A small helical binder faces a chemical problem on this ABM domain-containing protein. The site mixes hydrophobic side chains with charged and polar ones, across helices, strands and loops, and whatever covers it must repay the cost of stripping water from those groups. All structures here are computed, and each verdict on binding describes the quality of a predicted interface, untested by experiment.

Target sequence: MGENNMVVVQNRITAPASMAERIEHGFGQHSNLNEQPGFVSFKLLKATQAPGVAEDEVLYIASTEWESMEAYEAWRSGDAFARAHSGGQGPMRATLEIFEVKVTR

Starting minibinder, 80 residues: MTPRELFAEILRRAGNDWPFEFIADFYNGRKNGEYSEDDLKAAFEIFAQALLQRGALTGKERRELSLESFIEFAEELMNQ

Predicted complex (target, then binder):
């Protein structure tokens, strides 16, 4: 039973409800990410229950799974400031969270 | 690289019509008065975030772009 080195990286996006189709279309397109070493999967999740999100907003999570933190970091090298500018322009807010996978069944 | 040059490079890199289609939809929505100022900001951020998430735009490149430059490029692209 080896240690699980996998990580999940989630970009949590809150935006006006009018932008839902643009979000889904934008994140649903072809991506070079599928060819990156150590990339496992991508999912775009839309919240169906979102306490604390305004009724005229939507919440999405763009979730990627990677074989290791090193694989993710190799892909995202130099991009630390992408998070700093994404939520500061107004009604769209984005936060990045990174998780170690501790248990898989 | 100027913002205009970078947007043009994004269209060349894409290998599909999505970035062009997004820009056209943005242009028409803005032209038709369908978007508030906040909607314009959100649409640009969605475009940028989708490209960042897909690896089609780096963080350094993202910092070169703005809503103002996106509007300017959209107008140039659609009025050629």
């Amino acid at each position: 039973m080896g240690e699980n080195n996998m990580v999940v990286v989630q970009n949590r996006i809150t935006a006006p409800a009018s932008m839902a189709e643009r979000i889904e279309h934008g994140f649903g397109q072809h991506s070079n990410l599928n060819e990156q070493p150590g990339f496992v999967s991508f999912k775009l999740l839309k919240a169906t229950q979102a306490p604390g999100v305004a009724e005229d907003e939507v919440l999405y999570i763009a979730s990627t799974e990677w074989e290791s933190m090193e694989a993710y970091e190799a892909w995202r090298s130099g991009d630390a400031f992408a998070r700093a500018h994404s939520g500061g322009q107004g009604p769209m807010r984005a936060t990045l969270e990174i998780f170690e996978v501790k248990v898989t069944r | 690289m100027t913002p205009r040059e970078l947007f043009a490079e994004i269209l060349r890199r894409a290998g599909n019509d999505w970035p062009f289609e997004f820009i056209a939809d943005f242009y028409n929505g803005r032209k038709n008065g369908e978007y508030s100022e906040d909607d314009l900001k959100a649409a640009f951020e969605i475009f940028a975030q989708a490209l960042l998430q897909r690896g089609a735009l780096t963080g350094k490149e993202r910092r070169e772009l703005s809503l103002e430059s996106f509007i300017e490029f959209a107008e140039e692209l659609m009025n050629q």

Each variant is made from the best design so far, called the template, and compared with it. Mutations are always in the binder, and target residues are identified as the target's.

What happens when the starting design receives Y35F+I46R?

Result: Computed binding goes down. Y35 hydrogen-bonds to target R22, while I46, on helix 3, lies against target M19, R22, I23 and M92. The variant cannot be placed reliably. Losing the hydroxyl or putting a charge among hydrophobic side chains could each be responsible.

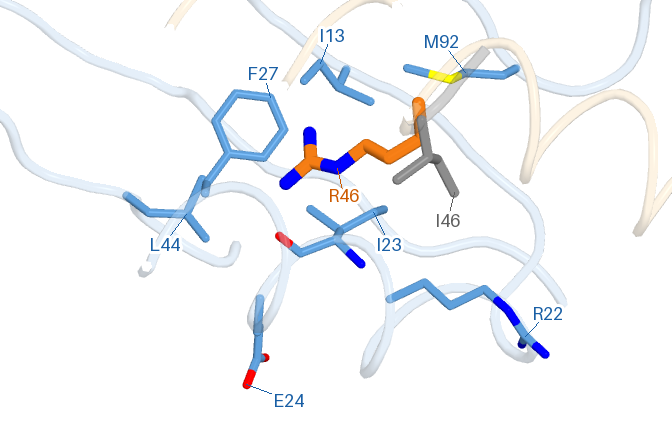
I46R laid onto the template's pose, with the old side chain gray, the new one orange and target residues, including R22, I23 and M92, blue. Throughout, dashed lines are the polar contacts of just the one model drawn; the discussion ignores those that don't recur across predictions.

How does F22M, on helix 2, compare?

Result: The variant is a poorer predicted binder. F22 rests against target R22, and with methionine no dependable pose emerges. A flat, rigid ring may support the arginine better than a flexible chain does.

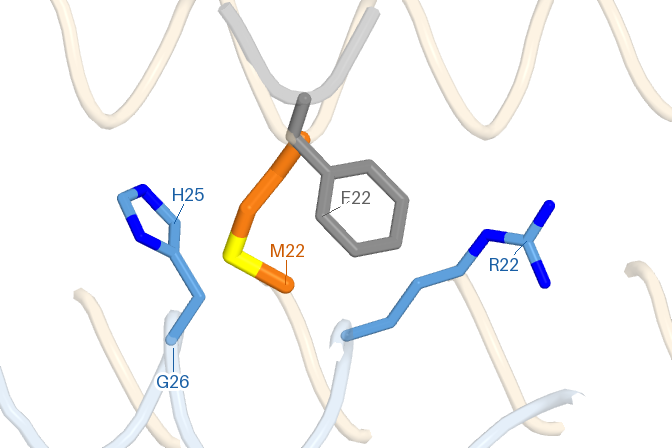
F22M beside target R22, H25 and G26.

What does A50V+Q53I do on helix 3?

Result: Predicted affinity increases greatly, and this becomes the template. V50 keeps alanine's contacts with target G26 and F27. Where Q53 touches target F27 and A62, I53 meets target F27, L33, F42 and W75, and its backbone hydrogen-bonds to target S31. The binder shifts, gaining hydrogen bonds through N16 and W18 while losing that of Y35. Better burial of the hydrophobic patch is a likely explanation, though neither mutation can be credited alone.

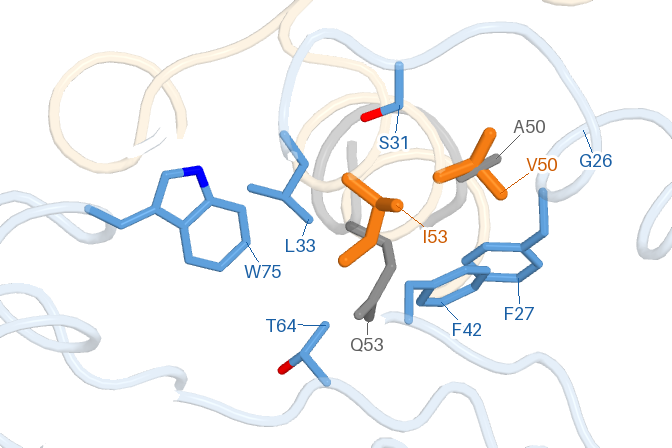
A50V+Q53I with target G26, F27, L33, F42 and W75.

What follows from F22L+L52I?

Result: Computed binding goes down sharply. In the template, F22 touches target M19 and R22, and L52 touches target W75. The variant has no trustworthy pose. Losing the ring may matter again, and isoleucine's branch near the backbone may suit the helix less well.

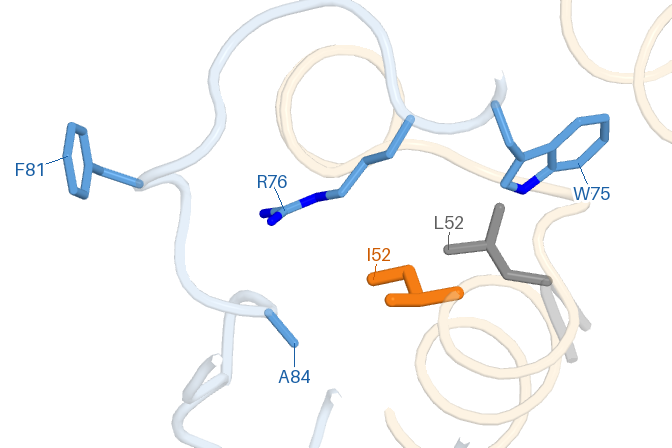
L52I near target W75, R76, F81 and A84.

How does the design respond to D39Q+R63E?

Result: It is a better predicted binder, and both mutations are kept. D39 lies along target G90 and P91 and hydrogen-bonds to the backbone of target M92, whereas Q39 touches target P16 and hydrogen-bonds to target E57. Position 63 trades a hydrogen bond to the backbone of target S77 for a place beside target D79, where like charges should repel. The gain may instead come from the shifted pose, which brings Y35 and A43 against target M19.

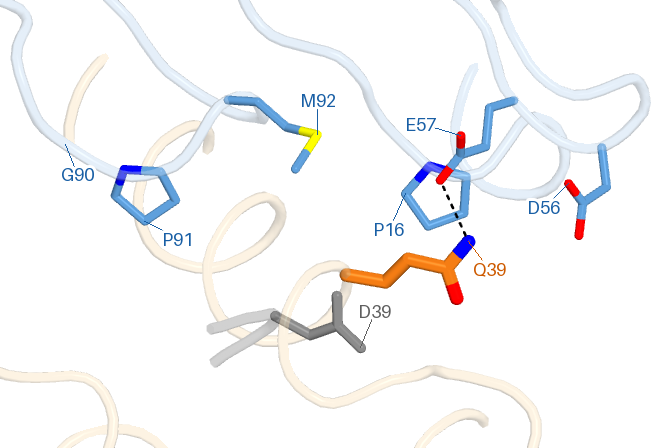
D39Q with target P16, E57, G90, P91 and M92.

What is the effect of A42L+I46W?

Result: Predicted affinity decreases steeply. A42 only grazes target I13, T14 and R93, while I46 nestles against target I13 and I23. With both enlarged, no convincing complex forms, which suggests too little room for the combined bulk.

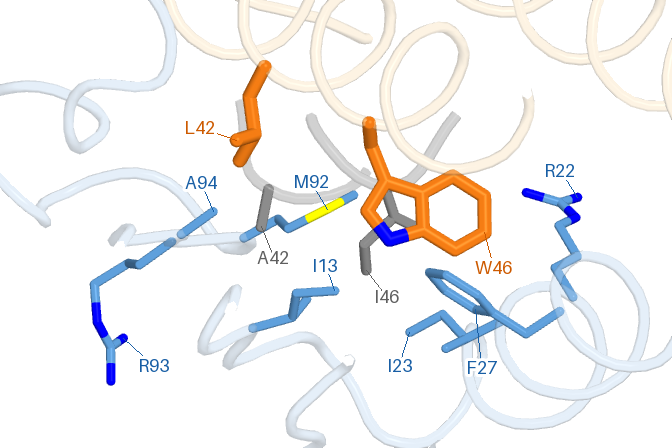
A42L+I46W among target I13, I23, F27, M92 and R93.

What does D38S do?

Result: Computed binding is essentially unchanged, so the template stays. Aspartate and serine both lean on target R93, suggesting that the negative charge contributes little here.

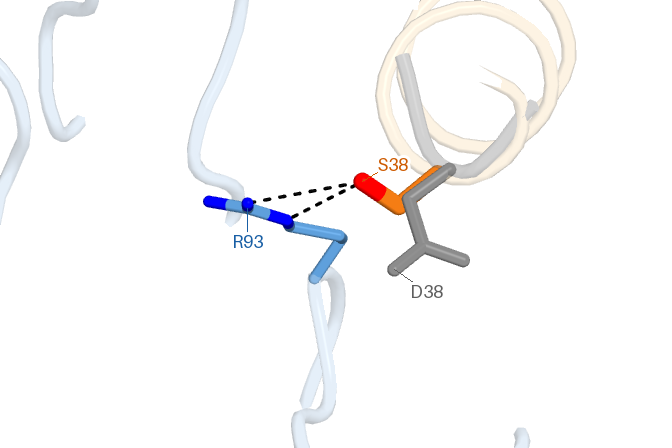
D38S next to target R93.

How does K41E+V50A fare?

Result: This is a poorer predicted binder. K41 has no consistent partner, whereas E41 reaches target P91. Shrinking V50 preserves contact with target F27 but gives up target G26. Valine plausibly fills space left open by that glycine, although the charge reversal could also contribute.

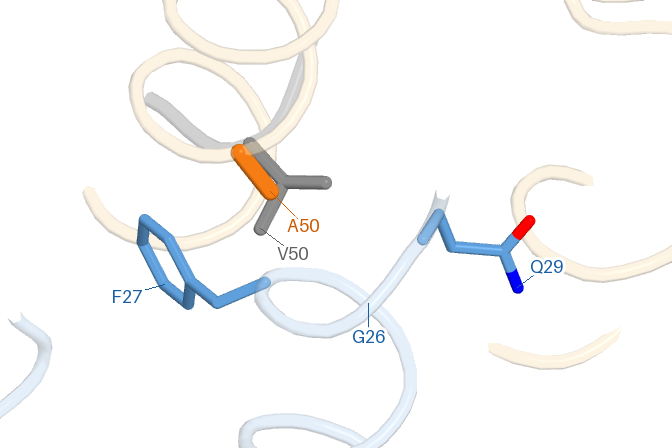
V50A facing target G26, F27 and Q29.

What comes of G59N on helix 4?

Result: Predicted affinity holds about level, and glycine is retained. G59 skims target S77 and D79, while N59 rests on target R76 and hydrogen-bonds to the backbone of target W75 and R76. Elsewhere, Q49 leaves target N11, I53 leaves target W75, and E63 moves clear of target D79. These gains and losses may cancel.

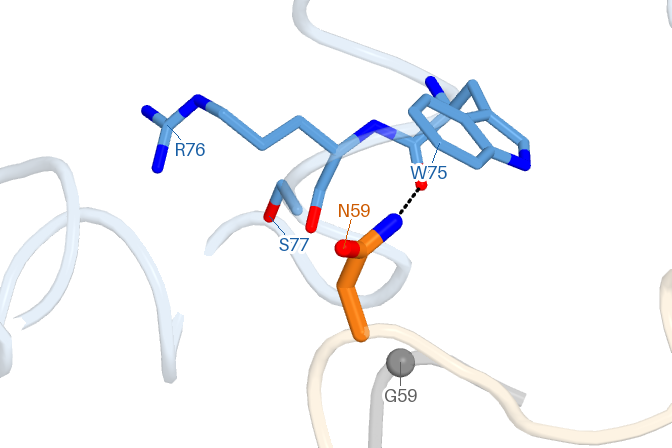
G59N alongside target W75, R76 and S77.

What happens with W18F+A43Y?

Result: Computed binding goes down a long way. W18 spreads over target R22, H25, G26 and Q29 and hydrogen-bonds to that arginine's backbone, while A43 touches target M19. The variant's placement is uncertain. Phenylalanine lacks tryptophan's breadth and its ring NH donor, and tyrosine may crowd the methionine, so either could account for the loss.

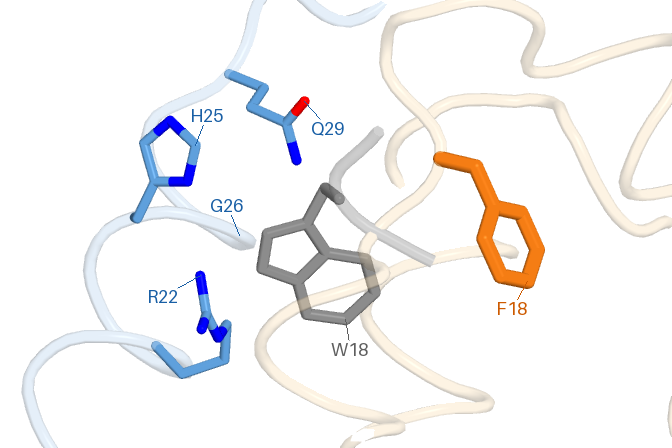
W18F laid onto the template's pose, with target R22, H25, G26 and Q29.

How does Q49E affect the design?

Result: Predicted affinity increases, and E49 joins the template. Glutamate resembles glutamine in shape but carries a charge, and its contacts move from target N11 and F27 to target M92 and A94. As the pose adjusts, Y35 regains its hydrogen bond to target R22 and A42 meets target P91, though N16 loses its hydrogen bond to target Q29. The benefit may lie in this overall reseating.

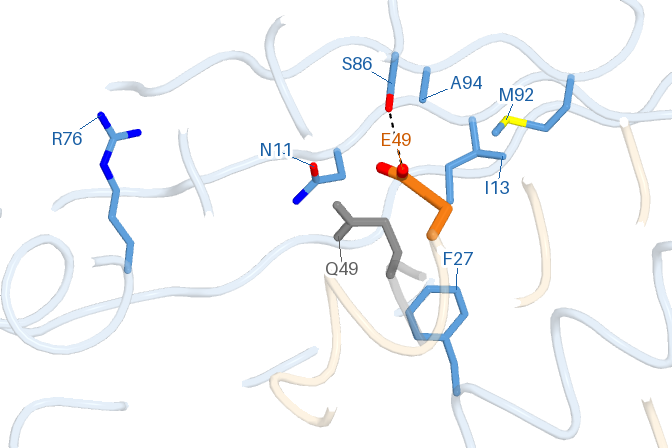
Q49E with target N11, F27, M92 and A94.

What about A43V+E49L?

Result: The variant is a much poorer predicted binder. A43 just brushes target M19, and E49 lies on target M92 and A94. After the mutations, no reliable pose is found. Position 49 may need a polar side chain despite its hydrophobic neighbors, or position 43 may not accommodate a branched one.

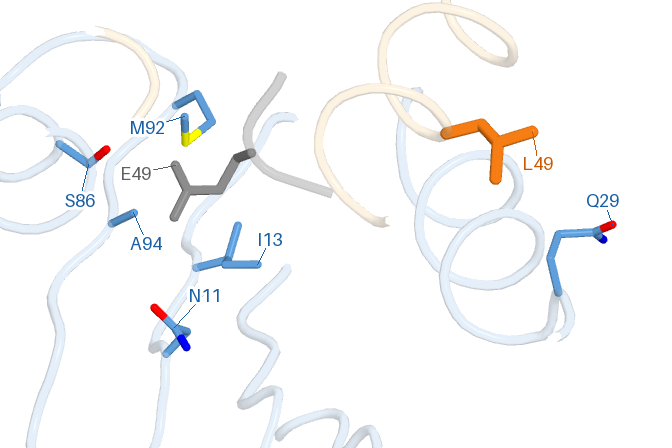
E49L laid onto the template's pose, near target N11, I13, M92 and A94.

Where does N16D+I53F lead?

Result: Computed binding goes down markedly. N16 rests on target Q29, which D16 hardly reaches. I53 now sits against target N11, I13 and F27, whereas F53 meets target F27, S31, L33 and F42, with a backbone hydrogen bond to the serine. The binder shifts, separating W18 from target Q29 and I46 from target A15, and breaking the hydrogen bond from Y35 to target R22. The ring may fit locally at the expense of the wider interface, but the new charge at 16 cannot be excluded as a cause.

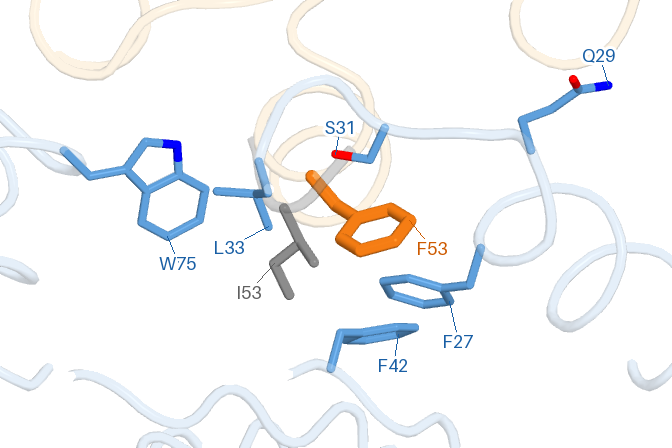
I53F with the old binder laid onto the new pose, among target F27, S31, L33 and F42.

What does D38S+A43R bring?

Result: Predicted affinity decreases substantially. Position 38 loses its faint touch on target P91, while R43 presses on target M19, which alanine only grazes. The pose changes, costing W18 its contact with target Q29 and Y35 its hydrogen bond to target R22. Since D38S alone is neutral on an earlier template, the long, charged arginine is the likelier cause.

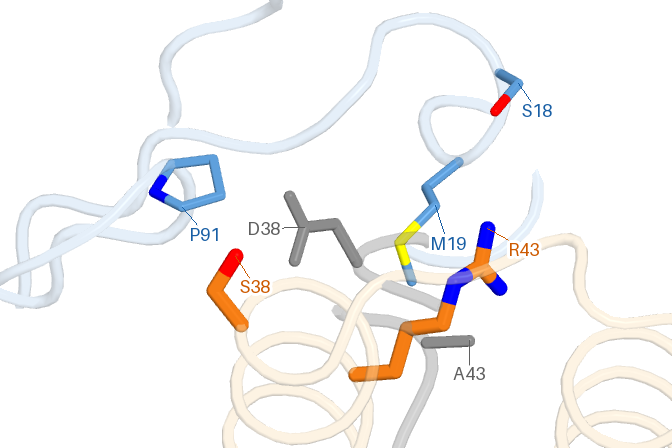
D38S+A43R near target S18, M19 and P91.

How does F22L+E63R turn out?

Result: It is a far poorer predicted binder. F22 covers target M19 and R22, but L22 makes only glancing contact with target R22 and G26. In the altered pose, W18 loses its hydrogen bond to the backbone of target R22. Neither residue at 63 has a steady partner, so the missing ring is the more plausible explanation, in line with F22M.

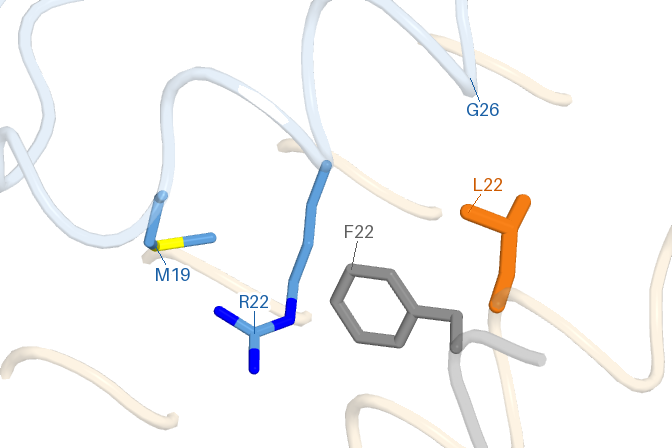
F22L beside target M19, R22 and G26.

What is the outcome of E45D+R54L?

Result: Computed binding goes up, and both mutations are carried forward. D45 keeps glutamate's contact with target M92. R54 touches target F27 and Q29 and hydrogen-bonds to the backbone of target G26, Q29 and H30, while L54 simply lies against target F27 and S31. N16 picks up a hydrogen bond to the backbone of target H30, and I53 loses contact with target I13. Leucine may give the aromatic patch better hydrophobic cover while N16 takes over part of arginine's polar role, though D45 may share the credit.

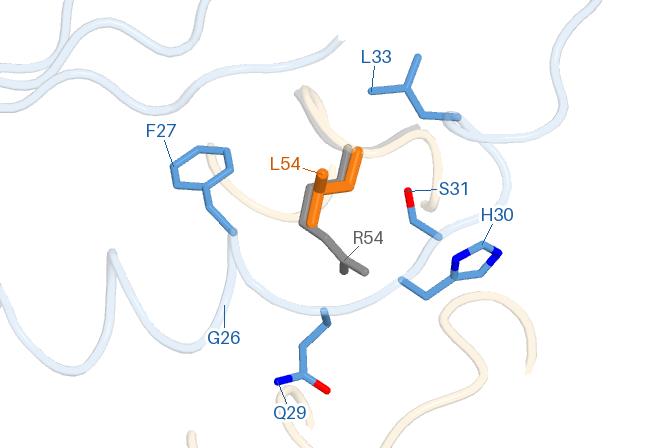
R54L with target G26, F27, Q29, H30 and S31.

The best design overall carries D39Q+E45D+Q49E+A50V+Q53I+R54L+R63E. It is a far better predicted binder than the start, with a confidently modelled interface.

Final sequence: MTPRELFAEILRRAGNDWPFEFIADFYNGRKNGEYSEDQLKAAFDIFAEVLLILGALTGKEREELSLESFIEFAEELMNQ

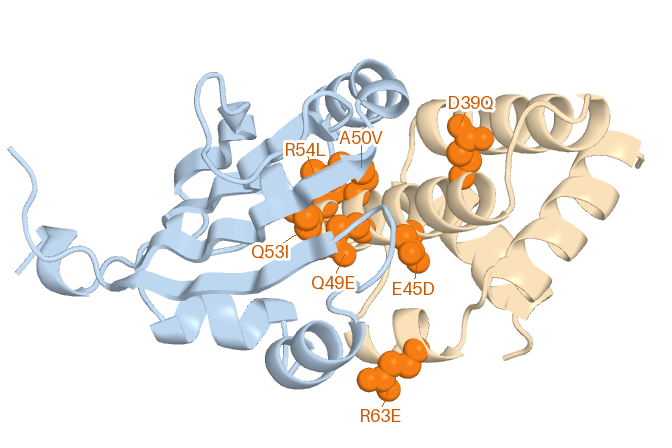
The whole final complex, with the target pale blue, the binder pale orange and side chains that differ from the start as orange spheres.

What, then, does this target want from a binder?

The predictions favor a helix 3 face of medium-sized, branched hydrophobic side chains. V50, I53 and L54 gather around target F27, while I46 fits among target A15, M19, I23 and M92. On helix 2 they favor aromatic rings: F22 against target M19 and R22, and W18 across target H25, G26 and Q29, with a hydrogen bond to the backbone of target R22.

Polar contacts surround this core in the final model. Y35 hydrogen-bonds to target R22 and N16 to the backbone of target H30, while the backbones of L52 and G59 engage target R76 and D79. Glutamate is favored over glutamine at 49, where it ends up in a salt bridge with target R83. Positions 38 and 59 tolerate the small polar replacements tried.

The predictions argue against removing the ring at 22, enlarging A42 or A43, placing arginine or tryptophan at 46, or using leucine at 49 or phenylalanine at 53. Apart from position 22, these warnings rest on paired mutations and are less certain. A new local contact is also a weak guide, because computed binding can go down when the binder shifts and loses contacts elsewhere.